Tuning a nanobody against a bacterial cytoplasmic protein

The target is a cytoplasmic protein from Gammaproteobacteria, or possibly one domain of it.

Target sequence: MAWELESLSKCLSSNANWNVSIDGDCLSITDEDGLDAYVAISGDQILVETLLFATDTVTDVAALNEQILRTHQFVPLTTVAITAIEGQSYYMAFGALSARSTEDSVLLEVETLFANVPVLLQAYAEYLN

Starting nanobody, numbered sequentially along the chain: EVQLVESGGGVVQPGGSLRLSCAASGFTLSDFVNYWYRQAAGIERELIASILIDGRTYYVDSVKGRFTISRDNSENTMYLQMNSLRAEDTGLYYCASLNLMPSDDYPPGYYWGQGTLVTVSS

Backbone model:
Amino acid sequence: MAWELESLSKCLSSNANWNVSIDGDCLSITDEDGLDAYVAISGDQILVETLLFATDTVTDVAALNEQILRTHQFVPLTTVAITAIEGQSYYMAFGALSARSTEDSVLLEVETLFANVPVLLQAYAEYLN
Amino acid sequence: EVQLVESGGGVVQPGGSLRLSCAASGFTLSDFVNYWYRQAAGIERELIASILIDGRTYYVDSVKGRFTISRDNSENTMYLQMNSLRAEDTGLYYCASLNLMPSDDYPPGYYWGQGTLVTVSS
Repeated sequence: MAWELESLSKCLSSNANWNVSIDGDCLSITDEDGLDAYVAISGDQILVETLLFATDTVTDVAALNEQILRTHQFVPLTTVAITAIEGQSYYMAFGALSARSTEDSVLLEVETLFANVPVLLQAYAEYLN
Repeated sequence: EVQLVESGGGVVQPGGSLRLSCAASGFTLSDFVNYWYRQAAGIERELIASILIDGRTYYVDSVKGRFTISRDNSENTMYLQMNSLRAEDTGLYYCASLNLMPSDDYPPGYYWGQGTLVTVSS
């Protein structure tokens, strides 16, 4: 199955708890708790991401990065990365799926990422100002 | 040493109630994310309920409204109150704690209890 932005939007809108909209070349999803995720098709991948916090709010970046590297494997279907947006760096919860993923796998990835975000925020809270 | 011990399992009729306990020793339960999992015969272990460090709770749809996870920090114990039990709730129930924090005393990862059996039958 080849995903396009409109077919992906239709798939993700099947969850009644999510508000899905097209935002340029990606999708914006807001869950029932007000968390936001962005979904994009990038070559052979579907990418799902949620920004956690800016790197400049972190008191000890080296210590947090080591904790993330040692622990993200225990967070199912989600990893943690740093990304740059308009010259500003952010930690983000991140998942990548094959572009050949089934509808059920896409829904599961987004649902799981939303469930992981509060866990990650609580685990990293001691590093934030 | 880190230990989680479940108790409170037993045989109960459909529609009945049961309260499971999970006592932690060797660590403070409220420093971790805590879970209840269950495993029916021939099925993979499934997550059913979570309680986060700040006390926020999450449930899978099949137990939502029937089960309540809670934590008593003074007793270093968490609980699963199970109401309106059904035959499909039969299984081995595990508590688990997830450490995503640096620690000199214990490595990151999941810590598991040994399980307590719940049987729902007439």

Every structure and effect here is computed rather than measured, by predicting complexes and comparing their interfaces.

1. What does Y110->K do in the binder's CDR3 loop? Result: It is predicted to be strongly deleterious, so the starting design remains the running best. Binder Y110 only grazes target F74, yet with lysine in its place the nanobody cannot be placed on the target with confidence. A flexible, charged side chain is plausibly a poorer neighbour for phenylalanine than an aromatic ring, although so light a contact hardly explains so large an effect.

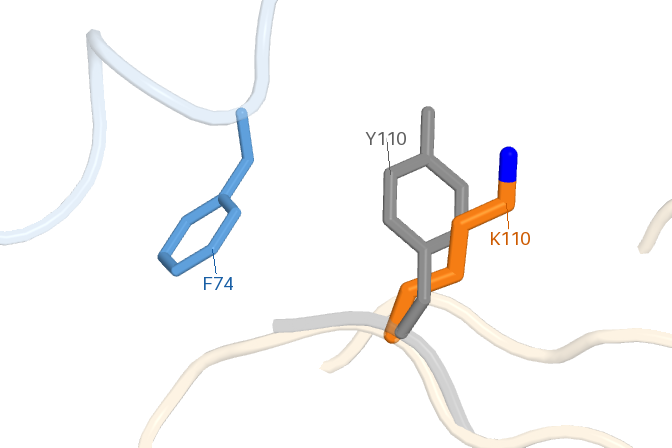
Y110->K near target F74, with the variant laid onto the earlier design's pose; the old side chain is gray, the new one orange and target residues blue. Throughout, dashed lines are the polar contacts of just the one model drawn; some don't hold up in repeat predictions, and the text doesn't count them.

2. How does I53->L + P102->K, spanning CDR2 and CDR3, fare? Result: The pair is predicted to be highly deleterious and is dropped. In the running best, the backbone of binder I53 hydrogen-bonds to target Q122, and binder P102 rests against target Q67. The variant has no reliable pose. Lysine might be repelled by nearby target R70, but either substitution could be responsible.

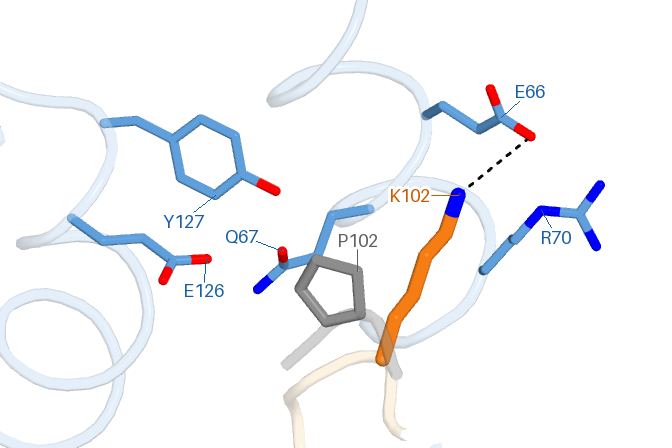
P102->K with target E66, Q67, R70, E126 and Y127.

3. What about P102->L on its own? Result: This substitution is predicted to be beneficial and joins the running best. Where proline meets only target Q67, leucine lies against E66, Q67 and R70 along a target helix. These residues have polar tips, but their side chains begin with hydrocarbon segments. Leucine probably helps by covering more of that surface without adding a charge.

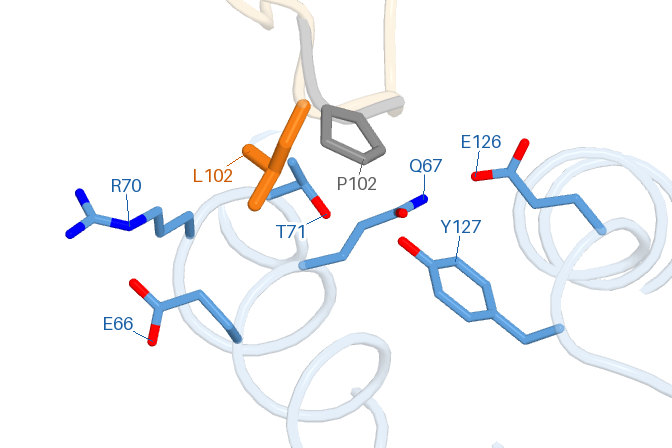
P102->L among target E66, Q67, R70 and their neighbours.

4. What happens with M101->D, one position earlier in CDR3? Result: The change is predicted to be neutral, and the running best keeps methionine. Binder M101 touches target Q67, A123 and E126, whereas aspartate gives up that packing and puts a negative charge near the negative E126. Both changes would normally be unfavorable, so the contacts do not explain the tolerance.

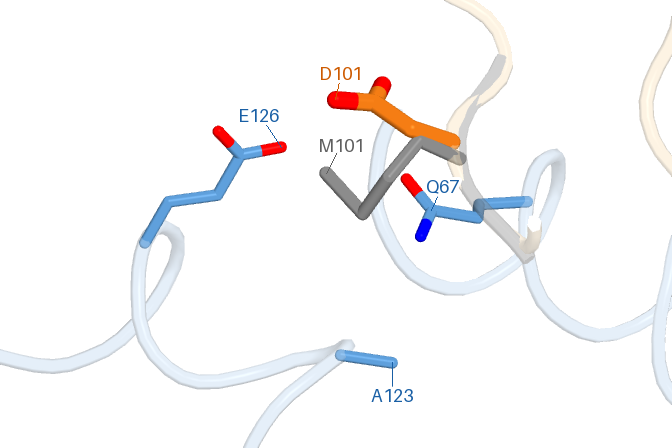
M101->D beside target Q67, A123 and E126.

5. How does CDR3 respond to G109->E + Y110->R? Result: Together they are predicted to be severely deleterious, and neither is kept. Binder G109 skims target F74, and in the current running best Y110 sits against that ring. With the two charged residues, no dependable binding arrangement emerges. As in trial 1, charge replaces an aromatic neighbour of F74, though losing the glycine may matter too.

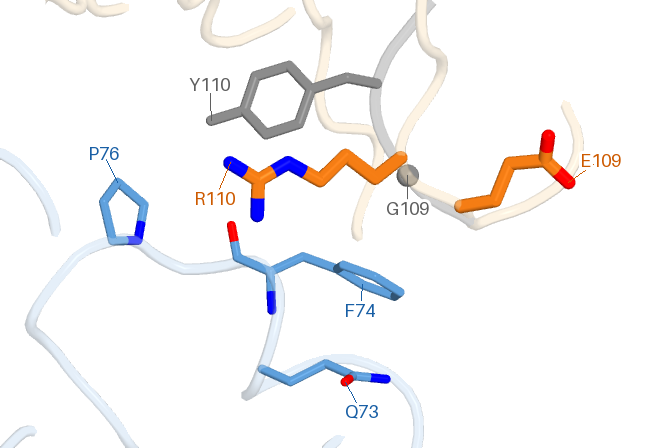
G109->E + Y110->R with target Q73, F74 and P76.

6. What does G109->W do with the neighbouring tyrosine left in place? Result: Tryptophan is predicted to be strongly deleterious, so glycine stays. The light touch between binder G109 and target F74 gives way to a complex with no trustworthy pose. An aromatic ring suits phenylalanine in principle, but this position may lack room for the largest side chain.

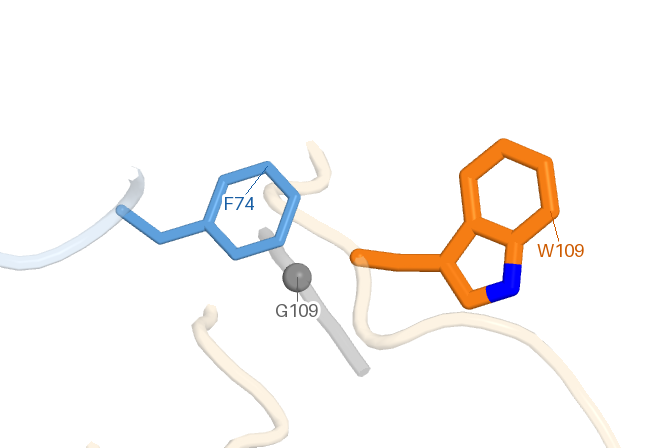
G109->W next to target F74.

7. What is the effect of L100->Q in CDR3? Result: The predicted effect is sharply deleterious, and the running best is unchanged. Binder L100 hydrogen-bonds through its backbone to target Q67 and nestles against target V75 and A123. With glutamine, the nanobody's placement becomes uncertain. The two side chains are broadly similar in size, which suggests a problem of polarity: valine and alanine side chains offer an amide no hydrogen bonds to replace those it makes with water.

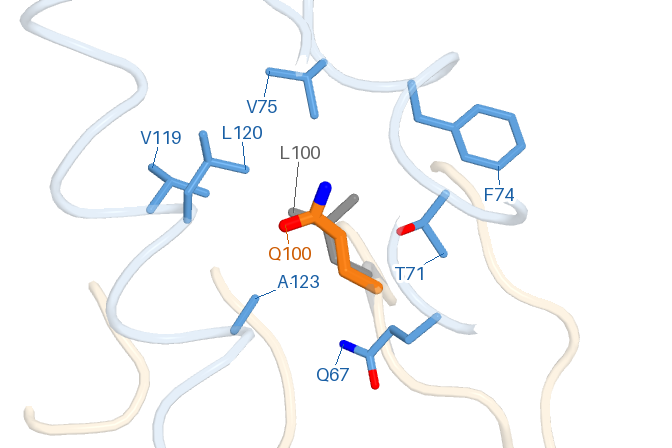
L100->Q among target residues including Q67, V75 and A123.

8. What comes of I53->G + M101->Y, in CDR2 and CDR3? Result: The combination is predicted to be beneficial, and both substitutions enter the running best. Binder position 53 keeps its backbone hydrogen bond to target Q122, which needs no side chain. Binder Y101 retains methionine's contact with target A123, gives up those with Q67 and E126, and adds a hydrogen bond to the backbone of Q122. Meanwhile, binder D54 loses its own bond to Q122. The tyrosine's new bond may help, as may glycine's flexibility, but this trial cannot separate them.

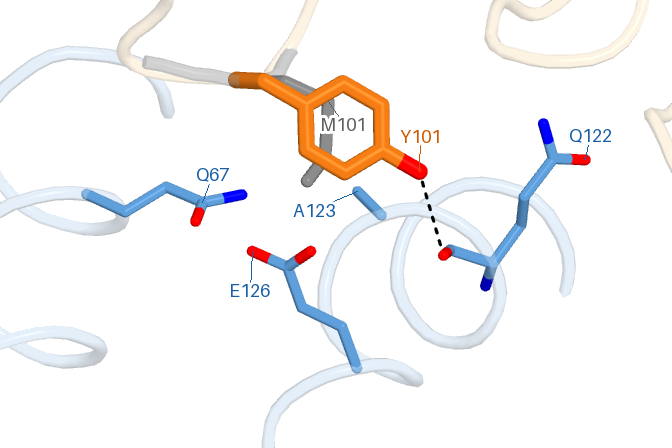
M101->Y with target Q67, Q122, A123 and E126.

9. How does F32->W in CDR1 compare? Result: It is predicted to be beneficial and is carried forward. Binder F32 only brushes target Q122, while W32 forms a backbone hydrogen bond to it. In CDR2, binder R56 gains contact with target P118 and binder Y58 with target A115, although binder L52 no longer leans on Q122. Since the new bond comes from the backbone, the larger ring may act indirectly, adjusting how the loops sit along this target helix.

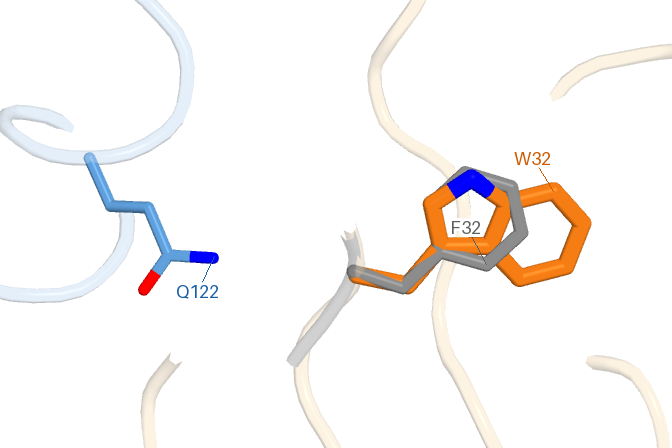
F32->W beside target Q122.

10. What follows from V33->N + L102->R, in CDR1 and CDR3? Result: This pair is predicted to be highly deleterious and is set aside. Beforehand, binder V33 meets target V119, and binder L102 covers target E66, Q67 and R70. Afterwards there is no convincing pose. Asparagine makes a hydrophobic contact polar, and arginine brings positive charge toward R70 as well as E66. Either could do the damage.

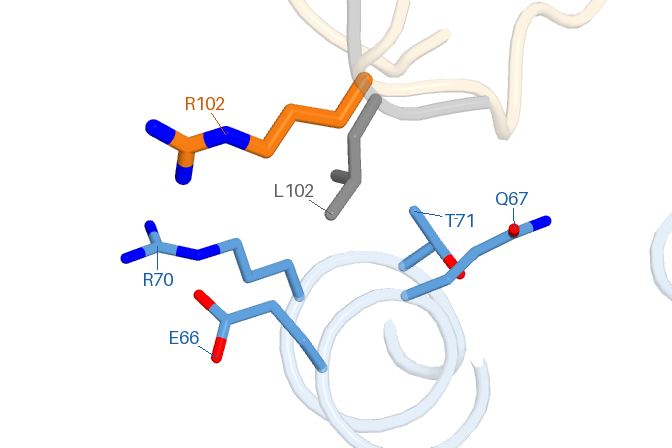
L102->R with target E66, Q67, R70 and T71, the variant laid onto the earlier design's pose.

11. Where does L100->S + G109->F take the design? Result: These CDR3 substitutions are predicted to be strongly deleterious, leaving the running best as it is. Binder L100 bonds through its backbone to target Q67 and fits against T71, V75 and A123, while binder G109 lies at the edge of target F74. The variant cannot be positioned reliably. It combines two likely liabilities, polarity at 100 and bulk at 109, in line with trials 7 and 6, though their shares are unknown.

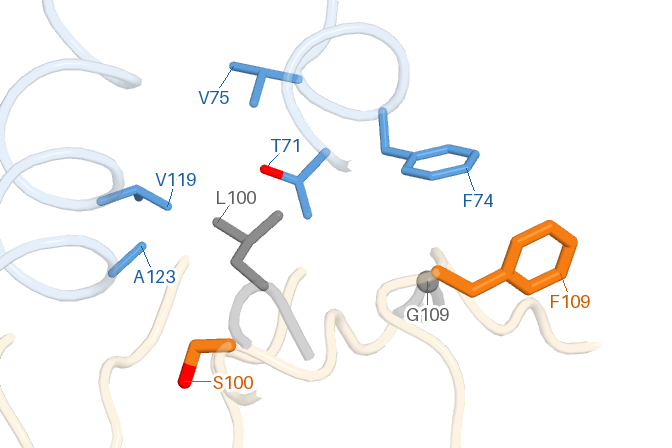
L100->S + G109->F with target T71, F74, V75, V119 and A123.

12. What about W32->S + P108->M, in CDR1 and CDR3? Result: A large deleterious effect is predicted, and both are discarded. Binder S32 preserves the backbone hydrogen bond to target Q122. Binder P108 rests on target T71 and F74, whereas methionine shifts to R70 and T71. New contacts, from binder L52 to target Q122 and from binder L100 to target F74, do not compensate. The cost may come from losing tryptophan's bulk, proline's rigidity and fit against F74, or both.

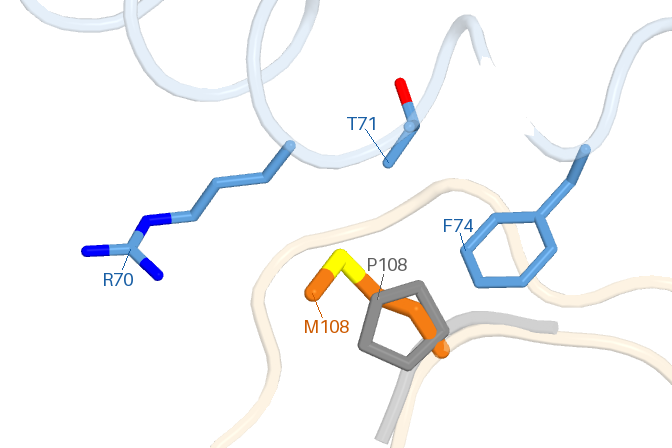
P108->M beside target R70, T71 and F74.

13. How does Y35->W in CDR1 turn out? Result: The swap is predicted to be severely deleterious, so tyrosine remains. Binder Y35 makes glancing contact with target V119. Tryptophan finds no consistent contact with the target, and the backbone hydrogen bond from binder W32 to target Q122 disappears. The larger ring may disturb the shape of CDR1, which would let a residue on the fringe of the interface affect a contact elsewhere.

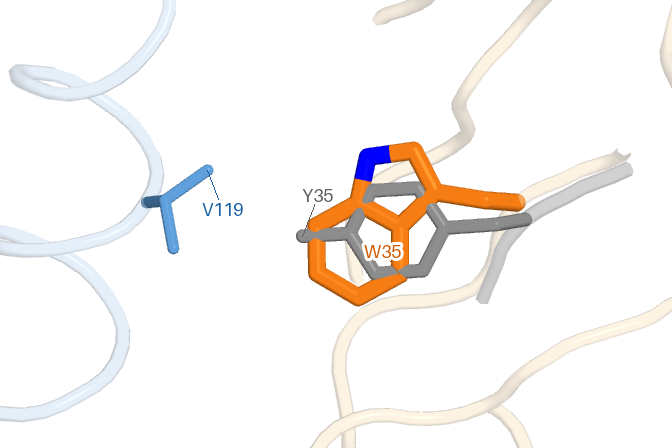
Y35->W near target V119.

14. What does G109->A do in CDR3? Result: Alanine is predicted to be neutral, and the running best retains glycine. Both residues make only marginal contact with target F74. There seems to be room for a methyl group, so glycine itself does not appear essential, but the addition brings no clear gain.

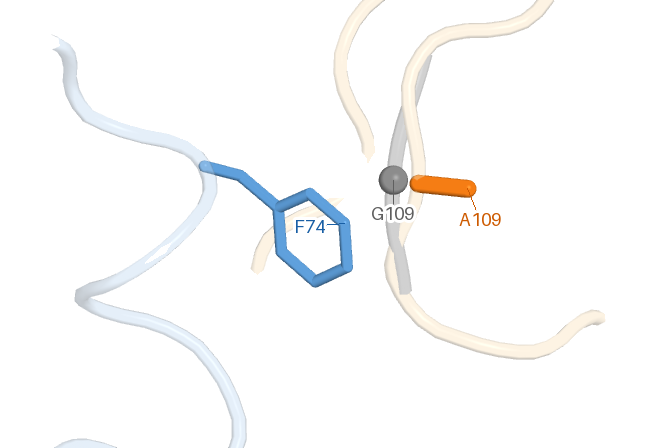
G109->A next to target F74.

15. What is the outcome of R56->T in CDR2? Result: The prediction is neutral, and the substitution is not adopted. Binder R56 lies against target P118, while the shorter threonine has no lasting contact with the target. This suggests that the arginine contact gained in trial 9 contributes little by itself.

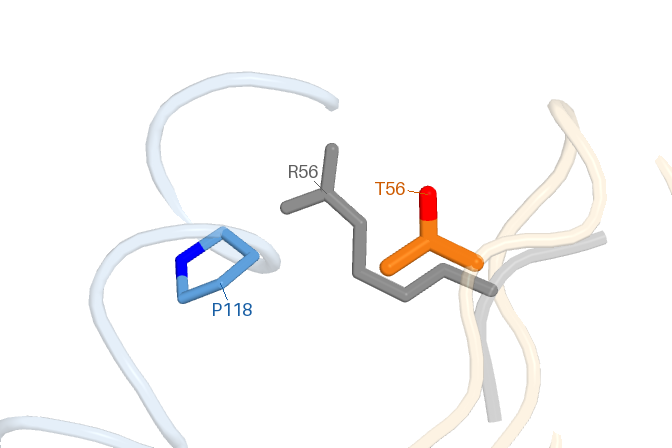
R56->T near target P118.

16. How does G109->R fare in CDR3? Result: Arginine is predicted to be deleterious and is not kept. It presses against target F74, which glycine only grazes, but binder Y110 loses both its packing against F74 and its hydrogen bond to that residue's backbone. Binder R56 also loses contact with target P118. The long side chain appears to gain its contact at the expense of a more useful neighbour, consistent with alanine being tolerated here and tryptophan not.

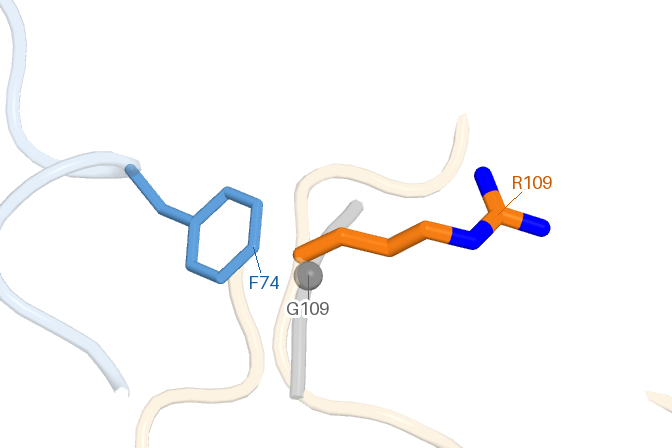
G109->R beside target F74.

The overall best design comes from trial 9 and carries F32->W + I53->G + M101->Y + P102->L. Together these substitutions are predicted to be strongly beneficial relative to the start, and the interface is modelled with confidence.

Final sequence: EVQLVESGGGVVQPGGSLRLSCAASGFTLSDWVNYWYRQAAGIERELIASILGDGRTYYVDSVKGRFTISRDNSENTMYLQMNSLRAEDTGLYYCASLNLYLSDDYPPGYYWGQGTLVTVSS

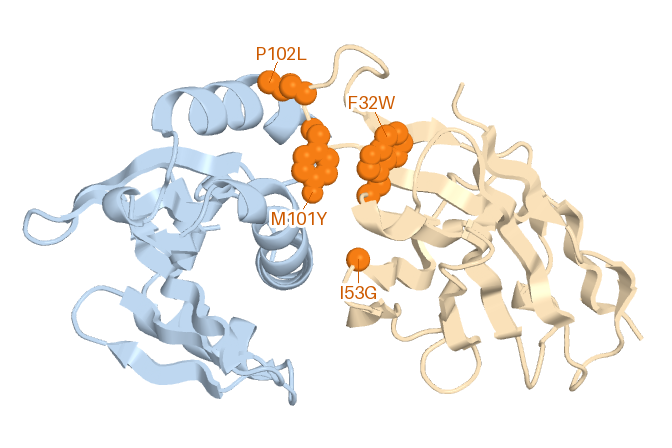
The whole final complex, with the target pale blue, the binder pale orange and the side chains that differ from the start as orange spheres.

So what does this target want from a binder? Along the target helix from A115 to A123, the predictions favor hydrophobic packing combined with hydrogen bonds to Q122. Binder V33 and L52 cover target V119, with L52 also reaching P118, and binder Y58 meets target A115. The backbones of binder W32 and G53 bond to Q122, and binder Y101 bonds to its backbone. Tryptophan is preferred over phenylalanine at binder position 32, while G53 and Y101 are supported only as a pair. Binder positions 56 and 101 show some tolerance for other side chains.

Around target E66 to V75, the predictions favor uncharged, largely hydrophobic contacts from CDR3. That means leucine at binder position 100 against target T71, V75 and A123, and another leucine at 102 across target E66, Q67 and R70. Target F74 is best served by binder P108 and Y110, with a small residue, glycine or alanine, between them.

The predictions disfavor a polar side chain at binder position 100, bulk at 109, lysine in place of Y110 and tryptophan at 35. Positive charge at 102 is also suspect, although it appears only alongside other substitutions. Even lightly touching positions deserve care, because changing them can cost a neighbour its modelled hydrogen bond.